Mutations in a minibinder against a DUF1858 domain-containing protein

The target was a DUF1858 domain-containing protein from Hydrogenothermaceae: MKKITLQTTIENVLNAYPEAIKFFESKGMYCSTCKGKKHETILYSAVYYGHNPEKFLEELKEFIKKQKSPLKKVK

The starting design was an 80-residue minibinder: SSSSMTLKEMIEGLAENAILLHGGSEKEAEEIVKEVLKMMKEAGISDDSDKESDLDQAFKMFRSVARAWRRRQLLKKLKQ

This is the structural model for those sequences.
């Protein structure tokens, strides 16, 4: 998994892991908001929505890891 | 790598990000940080605290200061 920190932007996360859009949507963040805020960091977004940034980051990483599970079927 | 930002560094990053998003100055970012750090000191919250309750409280202070800054910025534009 590529390095993701509190200083990583939402845009960079989505560029590397497009599937993360589903995680952000589950937190009340819509696609247009995520894509339109190219400078917004994970830290800022978490605090803006009232989340603990470290917990938010770990949940995001866990979500991305789950999407890459070896149990996922490959064609 | 592991995340090792101190609480103070998180407040600084938050203020910089607010400025980038809303078109503020570096001086305004410094003023936001100064105000939040003052509120933290008055509440007994250390600059390098790793306590979840301290982080939650500091982030509430940041949101309050940033909202006041944003409101003043918008009001200044309306007076022009």
């Amino acid at each position: 998994m590529k390095k993701i920190t509190l200083q990583t932007t939402i845009e960079n996360v989505l560029n590397a892991y497009p599937e993360a859009i589903k995680f952000f949507e589950s937190k009340g963040m819509y696609c247009s908001t995520c894509k339109g805020k190219k400078h917004e960091t994970i830290l800022y977004s978490a605090v803006y929505y009232g989340h603990n940034p470290e917990k938010f980051l770990e949940e995001l990483k866990e979500f991305i890891k789950k999407q890459k599970s070896p149990l996922k079927k490959v064609k | 790598s592991s995340s090792s930002m101190t609480l103070k560094e998180m407040i600084e990053g938050l203020a910089e990000n607010a400025i980038l998003l809303h078109g503020g100055s570096e001086k305004e970012a410094e003023e936001i940080v100064k105000e939040v750090l003052k509120m933290m000191k008055e509440a007994g919250i250390s600059d390098d605290s790793d306590k979840e309750s301290d982080l939650d409280q500091a982030f509430k202070m940041f949101r309050s200061v940033a909202r006041a800054w944003r409101r003043r910025q918008l009001l200044k534009k309306l007076k022009q």

Every structure and every effect on binding here was a computer prediction, with nothing measured.

Trial 1. The mutation p.Ser1Tyr scored below the starting design, our first baseline. Ser1, at the tip of the binder's N-terminal loop, had made no lasting contact with the target, and the tyrosine only grazed target Leu57 and Lys61. So the large ring found little to rest against, although that alone did not explain the decline. We kept the serine.

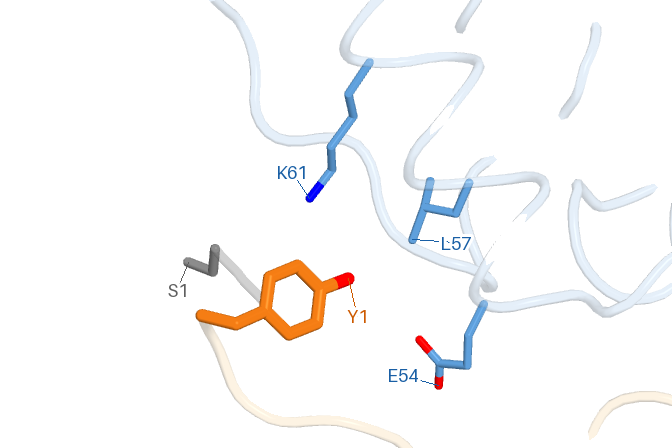
Position 1 in p.Ser1Tyr near target Glu54, Leu57 and Lys61, with the old binder laid onto the new pose, the old side chain in gray, the new one in orange and target residues in blue. These views use one predicted model apiece and draw its polar contacts as dashes; the description keeps to bonds found in a majority of the models.

Trial 2. With p.Leu14Ala + p.Glu52Leu + p.Phe59Ile, the binder was predicted to bind far worse. In the baseline, Leu14 on the binder's first helix had nestled against target Leu43, Tyr44 and Val47. On its third helix, Phe59 had covered target Val47 and Pro53, and Glu52 had formed a salt bridge with target Lys55. The variant could not be placed reliably on the target. Shrinking hydrophobic side chains over a hydrophobic patch was a plausible cause, but we could not apportion the blame, and none of these mutations was kept.

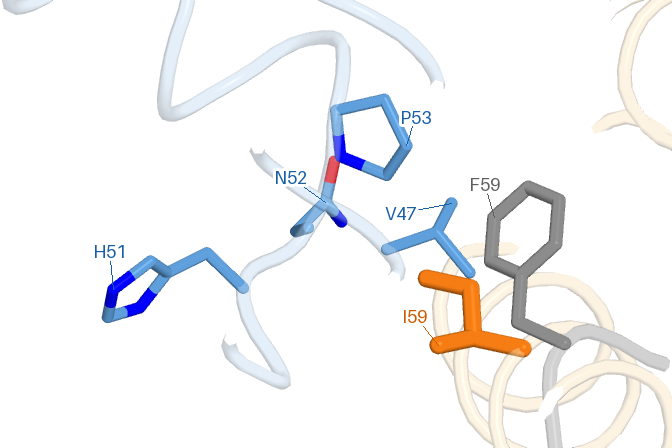
The p.Phe59Ile site with target Val47, His51, Asn52 and Pro53.

Trial 3. On its own, p.Phe62Leu was computed to be strongly unfavorable. Phe62, on the binder's third helix, had leaned against target Tyr44, and with leucine there the complex had no trustworthy arrangement. Leucine is hydrophobic too, so the position probably needed something more, such as the size or flat face of the phenyl ring. Phe62 stayed.

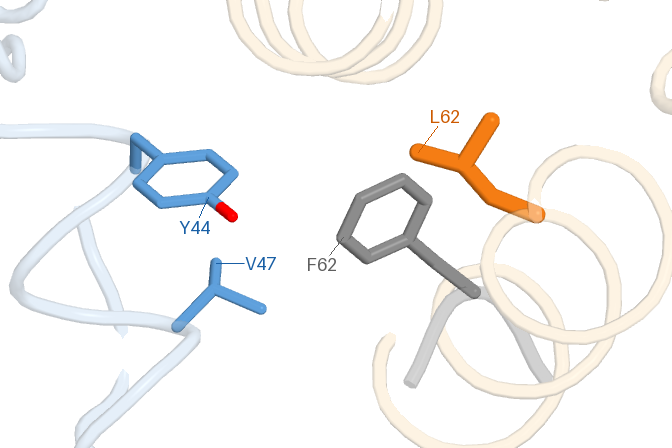
The p.Phe62Leu site with target Tyr44 and Val47.

Trial 4. Next, p.Ala18Leu scored above the baseline. Ala18, one turn along the first helix from the binder's Leu14, had only just reached target Tyr44, whereas the leucine sat firmly against it. The longer side chain likely filled space beside the ring and buried more nonpolar surface. This variant became the baseline.

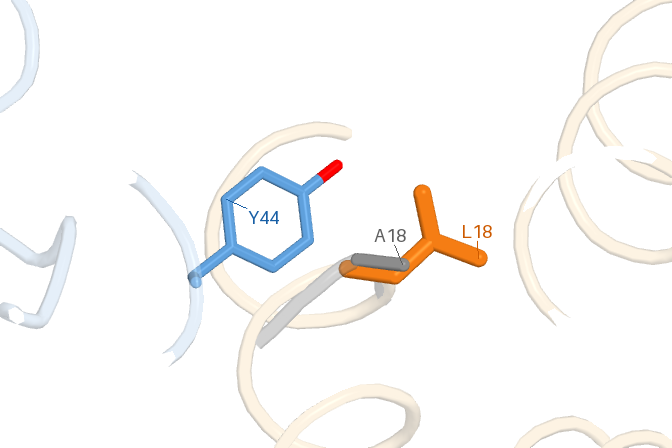
The p.Ala18Leu site with target Tyr44.

Trial 5. The loop mutation p.Met5Asn scored far below the baseline. The binder's Met5 had lain against target Leu6 and Leu43, and the asparagine held on to neither. Binder Met10 also lost touch with target Glu54, while binder Arg70 gained a hydrogen bond to target Tyr48. A short, polar amide was presumably a poor cover for these leucines, and we retained the methionine.

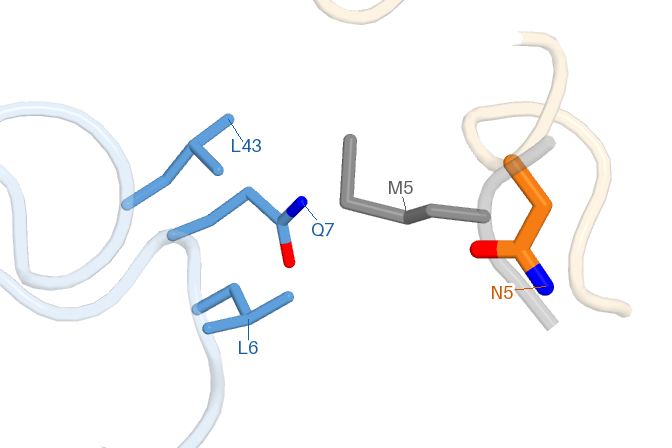
The p.Met5Asn site with target Leu6, Gln7 and Leu43.

Trial 6. The combination p.Ser49Ala + p.Leu55Gln + p.Trp69Phe was predicted to bind better. On the binder's third helix, Leu55 had merely brushed target Asn52, and the glutamine formed a hydrogen bond with it. Binder positions 49 and 69 stayed clear of the target before and after. Elsewhere, binder Glu52 settled against target Lys55, and binder Met10 drew away from target Glu54. Pairing one amide with another made chemical sense, but the glutamine had not been tested alone. All three mutations entered the baseline.

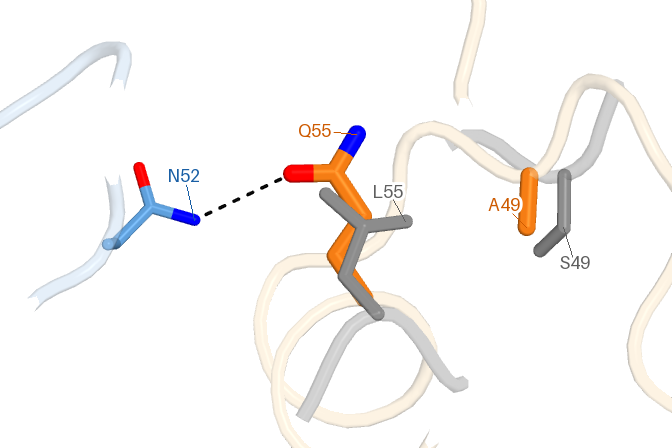
The p.Leu55Gln and p.Ser49Ala sites with target Asn52.

Trial 7. Together, p.Leu20Glu + p.Asp56Tyr + p.Phe59Met were computed to be highly unfavorable. Binder Leu20 had rested on target His39, a contact the glutamate gave up. Binder Asp56 had skimmed target Asn52, whereas the tyrosine lay against target Leu6 and Glu54 and hydrogen-bonded to the latter. The methionine at 59 kept target Val47 but exchanged Pro53 for Leu43. Binder Arg63 also lost its hydrogen bond to the target's Val47 backbone and its contact with Tyr48, and binder Glu52 left target Lys55. The third helix may have shifted, at a cost the new contacts did not repay. We dropped the set.

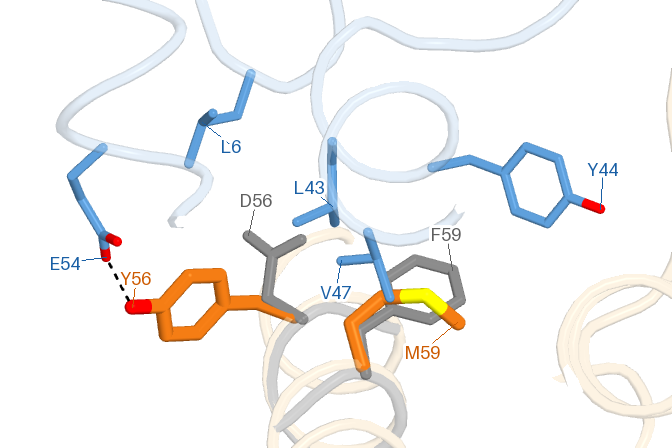
The p.Phe59Met and p.Asp56Tyr sites with target Leu6, Leu43, Tyr44, Val47 and Glu54, the old binder laid onto the new pose.

Trial 8. The variant p.Ser4Gly + p.Gly13Ala + p.Asp56Asn scored above the baseline. Where binder Asp56 had only approached target Asn52, the asparagine made a hydrogen bond. Binder position 13 went from lightly touching target Leu43 to lightly touching Gln7 as well, and position 4 remained out of contact. Binder Ser3 now lay against target Leu6 and Glu54, and binder Arg70 against target Tyr48. The neutral amide may have suited Asn52, alanine may have steadied the first helix, and glycine may have let the loop settle, but these effects were not separated. We carried all three forward.

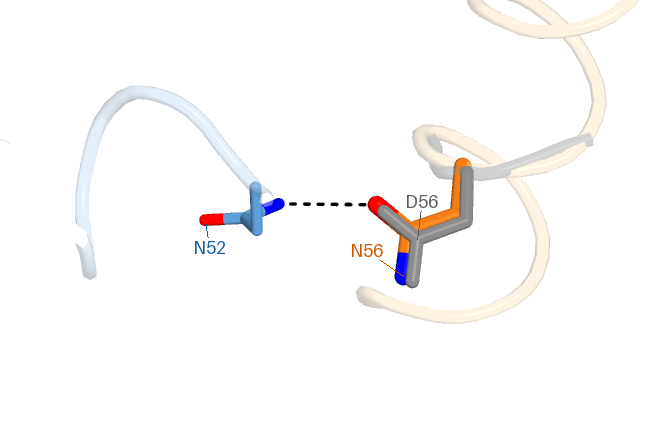
The p.Asp56Asn site with target Asn52.

Trial 9. For p.Leu18Ile + p.Leu21Phe + p.Arg70Gln, the prediction was worse binding. The isoleucine at binder position 18 still met target Tyr44, and the phenylalanine at 21 added target His39 to the leucine's contacts with Glu40 and Tyr44. The glutamine at 70, however, gave up target Tyr48 and only brushed Tyr44. Binder Asn17 also lost its hydrogen bonds to the target's His39 backbone and to Thr41. Those losses may have outweighed the gains, which included a hydrogen bond from binder Gln55 to target Asn52. The baseline stood.

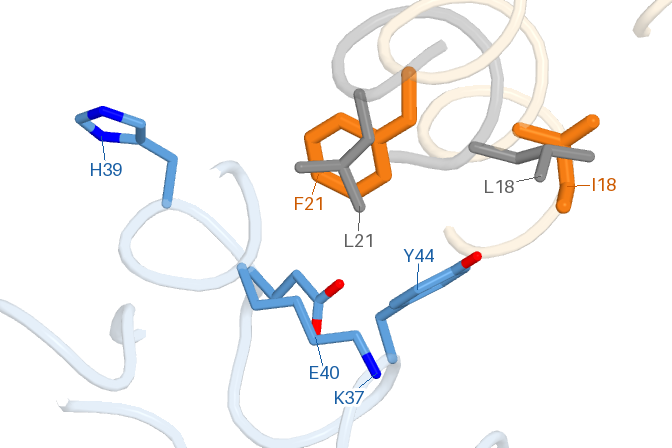
The p.Leu21Phe and p.Leu18Ile sites with target Lys37, His39, Glu40 and Tyr44.

Trial 10. A large drop in predicted binding followed p.Ser2Thr + p.Leu21Phe + p.Phe62His. Binder Ser2 had been in faint contact with target Glu54, Leu21 had met target Glu40 and Tyr44, and Phe62 had met Tyr44 too. Afterward, no dependable binding geometry emerged. Phe21 had been compatible with a docked complex in trial 9, while replacing Phe62 had upset it in trial 3, so suspicion fell on the smaller, more polar histidine. That remained an inference, and we kept none of the three.

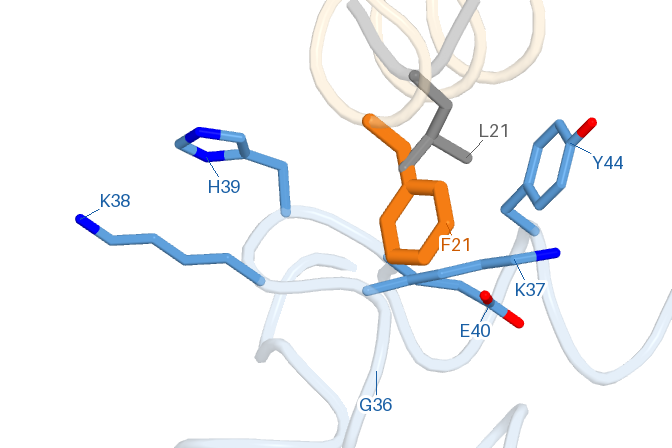
The p.Leu21Phe site with target Lys37, His39, Glu40 and Tyr44, the variant laid onto the earlier design's pose.

Trial 11. The mutation p.Ser2Arg scored level with the baseline. The binder's serine had skimmed target Glu54, and the arginine skimmed both Glu54 and Glu58. Binder Gln55 also picked up a hydrogen bond to target Asn52. The charges were complementary, yet no salt bridge formed, perhaps because this end of the chain was mobile and exposed to water. Ser2 remained.

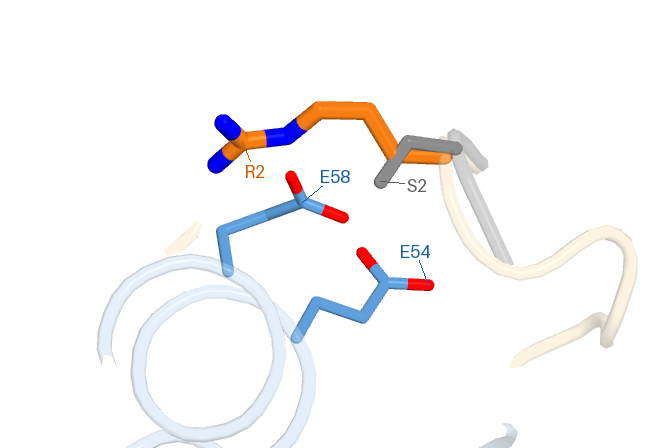
The p.Ser2Arg site with target Glu54 and Glu58.

Trial 12. Near the binder's C-terminus, p.Lys79Ala was computed to be neutral. Neither lysine nor alanine engaged the target, so the charge at this end of the third helix apparently mattered little to the interface. We left the baseline alone.

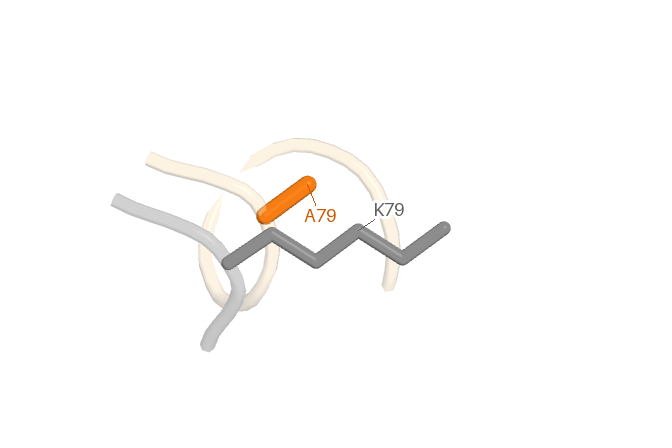
The p.Lys79Ala site, with no target residue close enough to be drawn.

Trial 13. With p.Leu21Tyr, predicted binding was about the same. The tyrosine kept the leucine's contacts with target Glu40 and Tyr44, added His39 and hydrogen-bonded to the Thr41 backbone. The backbone of binder Ser2 and Ser3 also gained hydrogen bonds to target Glu54. Meanwhile, binder Asn17 lost its bonds to the backbone of target His39 and Thr41. It looked like an even trade, with neighboring binder residues competing for the same target loop, and we stayed with Leu21.

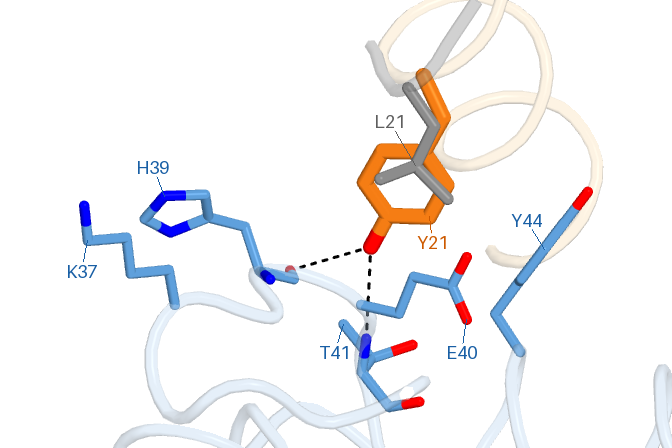
The p.Leu21Tyr site with target Lys37, His39, Glu40, Thr41 and Tyr44.

Trial 14. The first-helix mutation p.Asn17Glu scored on a par with the baseline. Like the asparagine, the glutamate hydrogen-bonded to the backbone and side chain of target Thr41 and lay against Tyr44. It lacked the bond to the His39 backbone, as might be expected of a side chain that can only accept hydrogen bonds. Binder Phe62 and Arg70 slipped off target Tyr44 and Tyr48, respectively, while binder Ser3 and Met10 gained contacts with target Glu54. Holding Thr41 may have been sufficient here, but the mutation was not adopted.

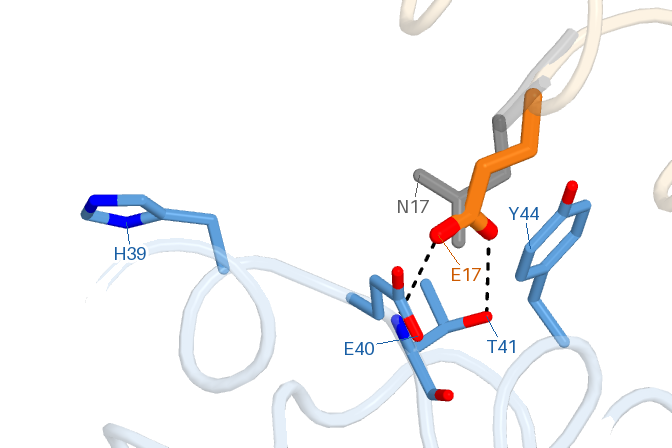
The p.Asn17Glu site with target His39, Glu40, Thr41 and Tyr44.

Trial 15. The set p.Met10Lys + p.Phe62Tyr + p.Arg63Phe was predicted to bind much worse. The lysine at binder position 10 kept the methionine's contact with target Leu43 and added a salt bridge to Glu54. The ring at 62 moved from target Tyr44 to Val47, and position 63 moved from Val47 to Tyr48. Binder Ser3 lost its packing with target Glu54, and binder Arg70 lost target Tyr48. A charge beside Leu43 or the rearranged rings could each have been costly, and the salt bridge did not rescue the variant. We discarded it.

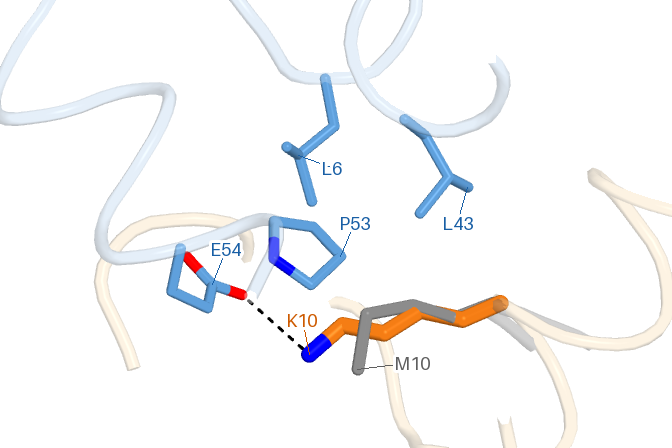
The p.Met10Lys site with target Leu6, Leu43, Pro53 and Glu54.

Trial 16. No appreciable change was computed for p.Leu20Ile. In this baseline the binder's leucine just grazed target His39, and the isoleucine sat more snugly against it. That contact lay at the rim of the interface, where a small gain in packing probably counted for little. Leu20 was retained.

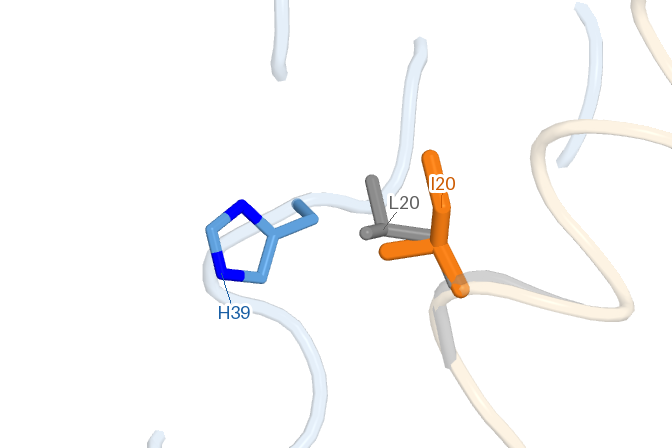
The p.Leu20Ile site with target His39.

Trial 17. By itself, p.Met10Trp scored far below the baseline. The tryptophan, on the binder's first helix, still touched target Leu43 as the methionine had. But binder Ser3 lost its contacts with target Leu6 and Glu54, including a hydrogen bond to the glutamate. The bulky, rigid ring probably displaced the binder's N-terminal loop, which the slender methionine had left room for. We kept Met10.

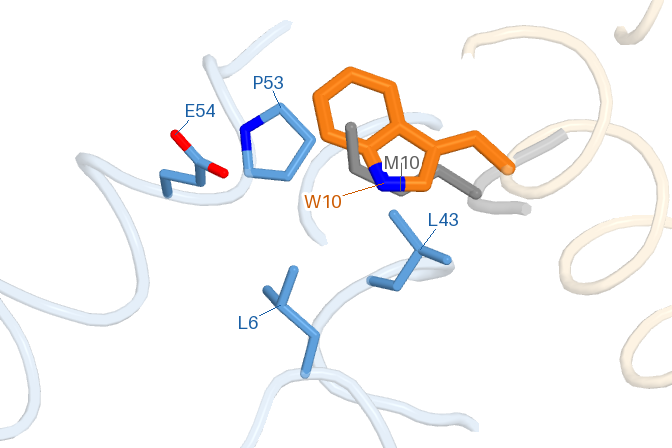
The p.Met10Trp site with target Leu6, Leu43, Pro53 and Glu54.

Trial 18. Taken alone, p.Glu52Leu was predicted to bind about as well as the baseline. By now the binder's Glu52 rested against target Asn52, with no salt bridge to Lys55, and leucine did the same. The charge therefore seemed dispensable. This pointed toward p.Leu14Ala or p.Phe59Ile as the trouble in trial 2, although the baseline had changed since then. Glu52 stayed in place.

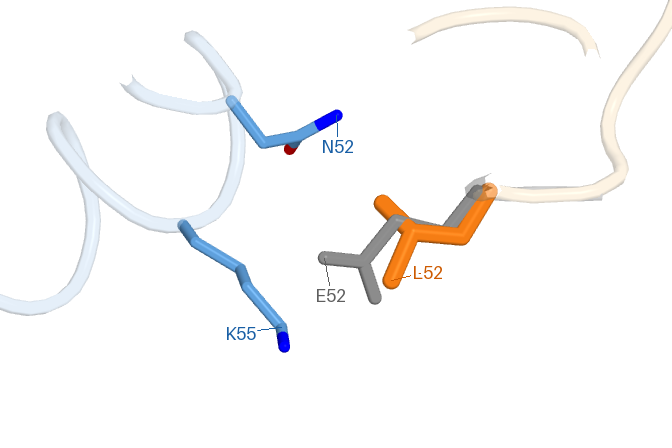
The binder's p.Glu52Leu site with target Asn52 and Lys55.

Trial 19. The combination p.Leu18Trp + p.Phe59Tyr + p.Arg70Pro was computed to be unfavorable. The tryptophan at binder position 18 still met target Tyr44, and the tyrosine at 59 still covered target Val47 and Pro53. The proline abandoned Arg70's contact with target Tyr48, and binder Met5 came away from target Leu6. Proline may also have distorted the third helix, though the larger rings could have contributed to the decline. The baseline was unchanged.

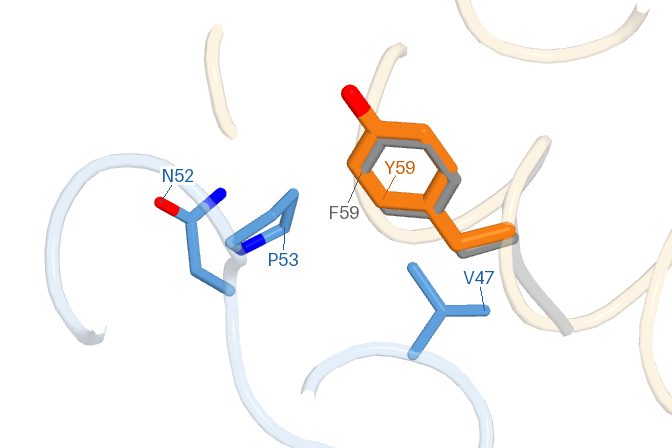
The p.Phe59Tyr site with target Val47, Asn52 and Pro53.

The best design overall was the one from trial 8, carrying p.Ser4Gly + p.Gly13Ala + p.Ala18Leu + p.Ser49Ala + p.Leu55Gln + p.Asp56Asn + p.Trp69Phe. It was predicted to bind far better than the starting design, with a confidently modelled interface.

Its sequence was: SSSGMTLKEMIEALAENLILLHGGSEKEAEEIVKEVLKMMKEAGISDDADKESDQNQAFKMFRSVARAFRRRQLLKKLKQ

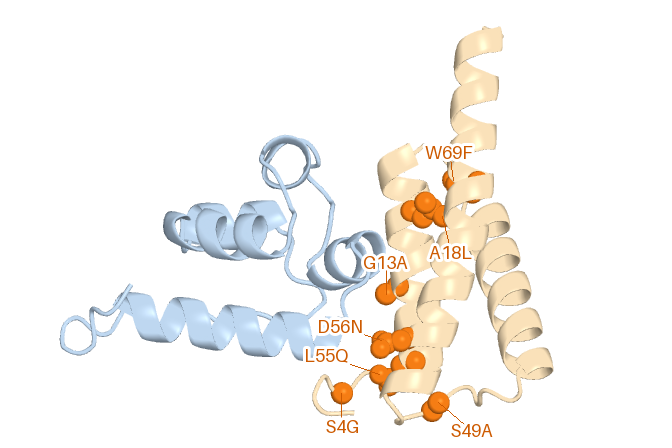
The whole final complex, with the target in pale blue, the binder in pale orange and the side chains that differ from the start as orange spheres.

So what did this target want? The predictions favored close hydrophobic cover for its Leu43, Tyr44, Val47 and Pro53, supplied by the binder's Met10, Leu14, Leu18, Leu21, Phe59 and Phe62. Leucine in place of alanine at binder position 18 was the one gain traced to a single mutation. Phenylalanine was preferred at 62, where every variant with a replacement scored far lower, and flexible, nonpolar methionines were preferred at 5 and 10, beside target Leu6 and Leu43. The case for Leu14 and Phe59 rested on their contacts and on combined mutations.

Around that core, the predictions favored polar partners. Binder position 17 reached target Thr41 about equally well with asparagine or glutamate, an amide at 56 paired with target Asn52, and Ser1 and Ser3 hydrogen-bonded to target Glu54. Binder Arg63 and Arg70 lay against target Val47 and Tyr48, although neither was mutated alone. Binder positions 2, 20, 21, 52 and 79 each tolerated a substitution without benefit.

The changes to avoid, on these predictions, were a short polar residue at binder position 5, a bulky ring at 1 or 10, and the loss of phenylalanine at 62. New hydrogen bonds and salt bridges were no assurance of better predicted binding when they came at the expense of existing contacts.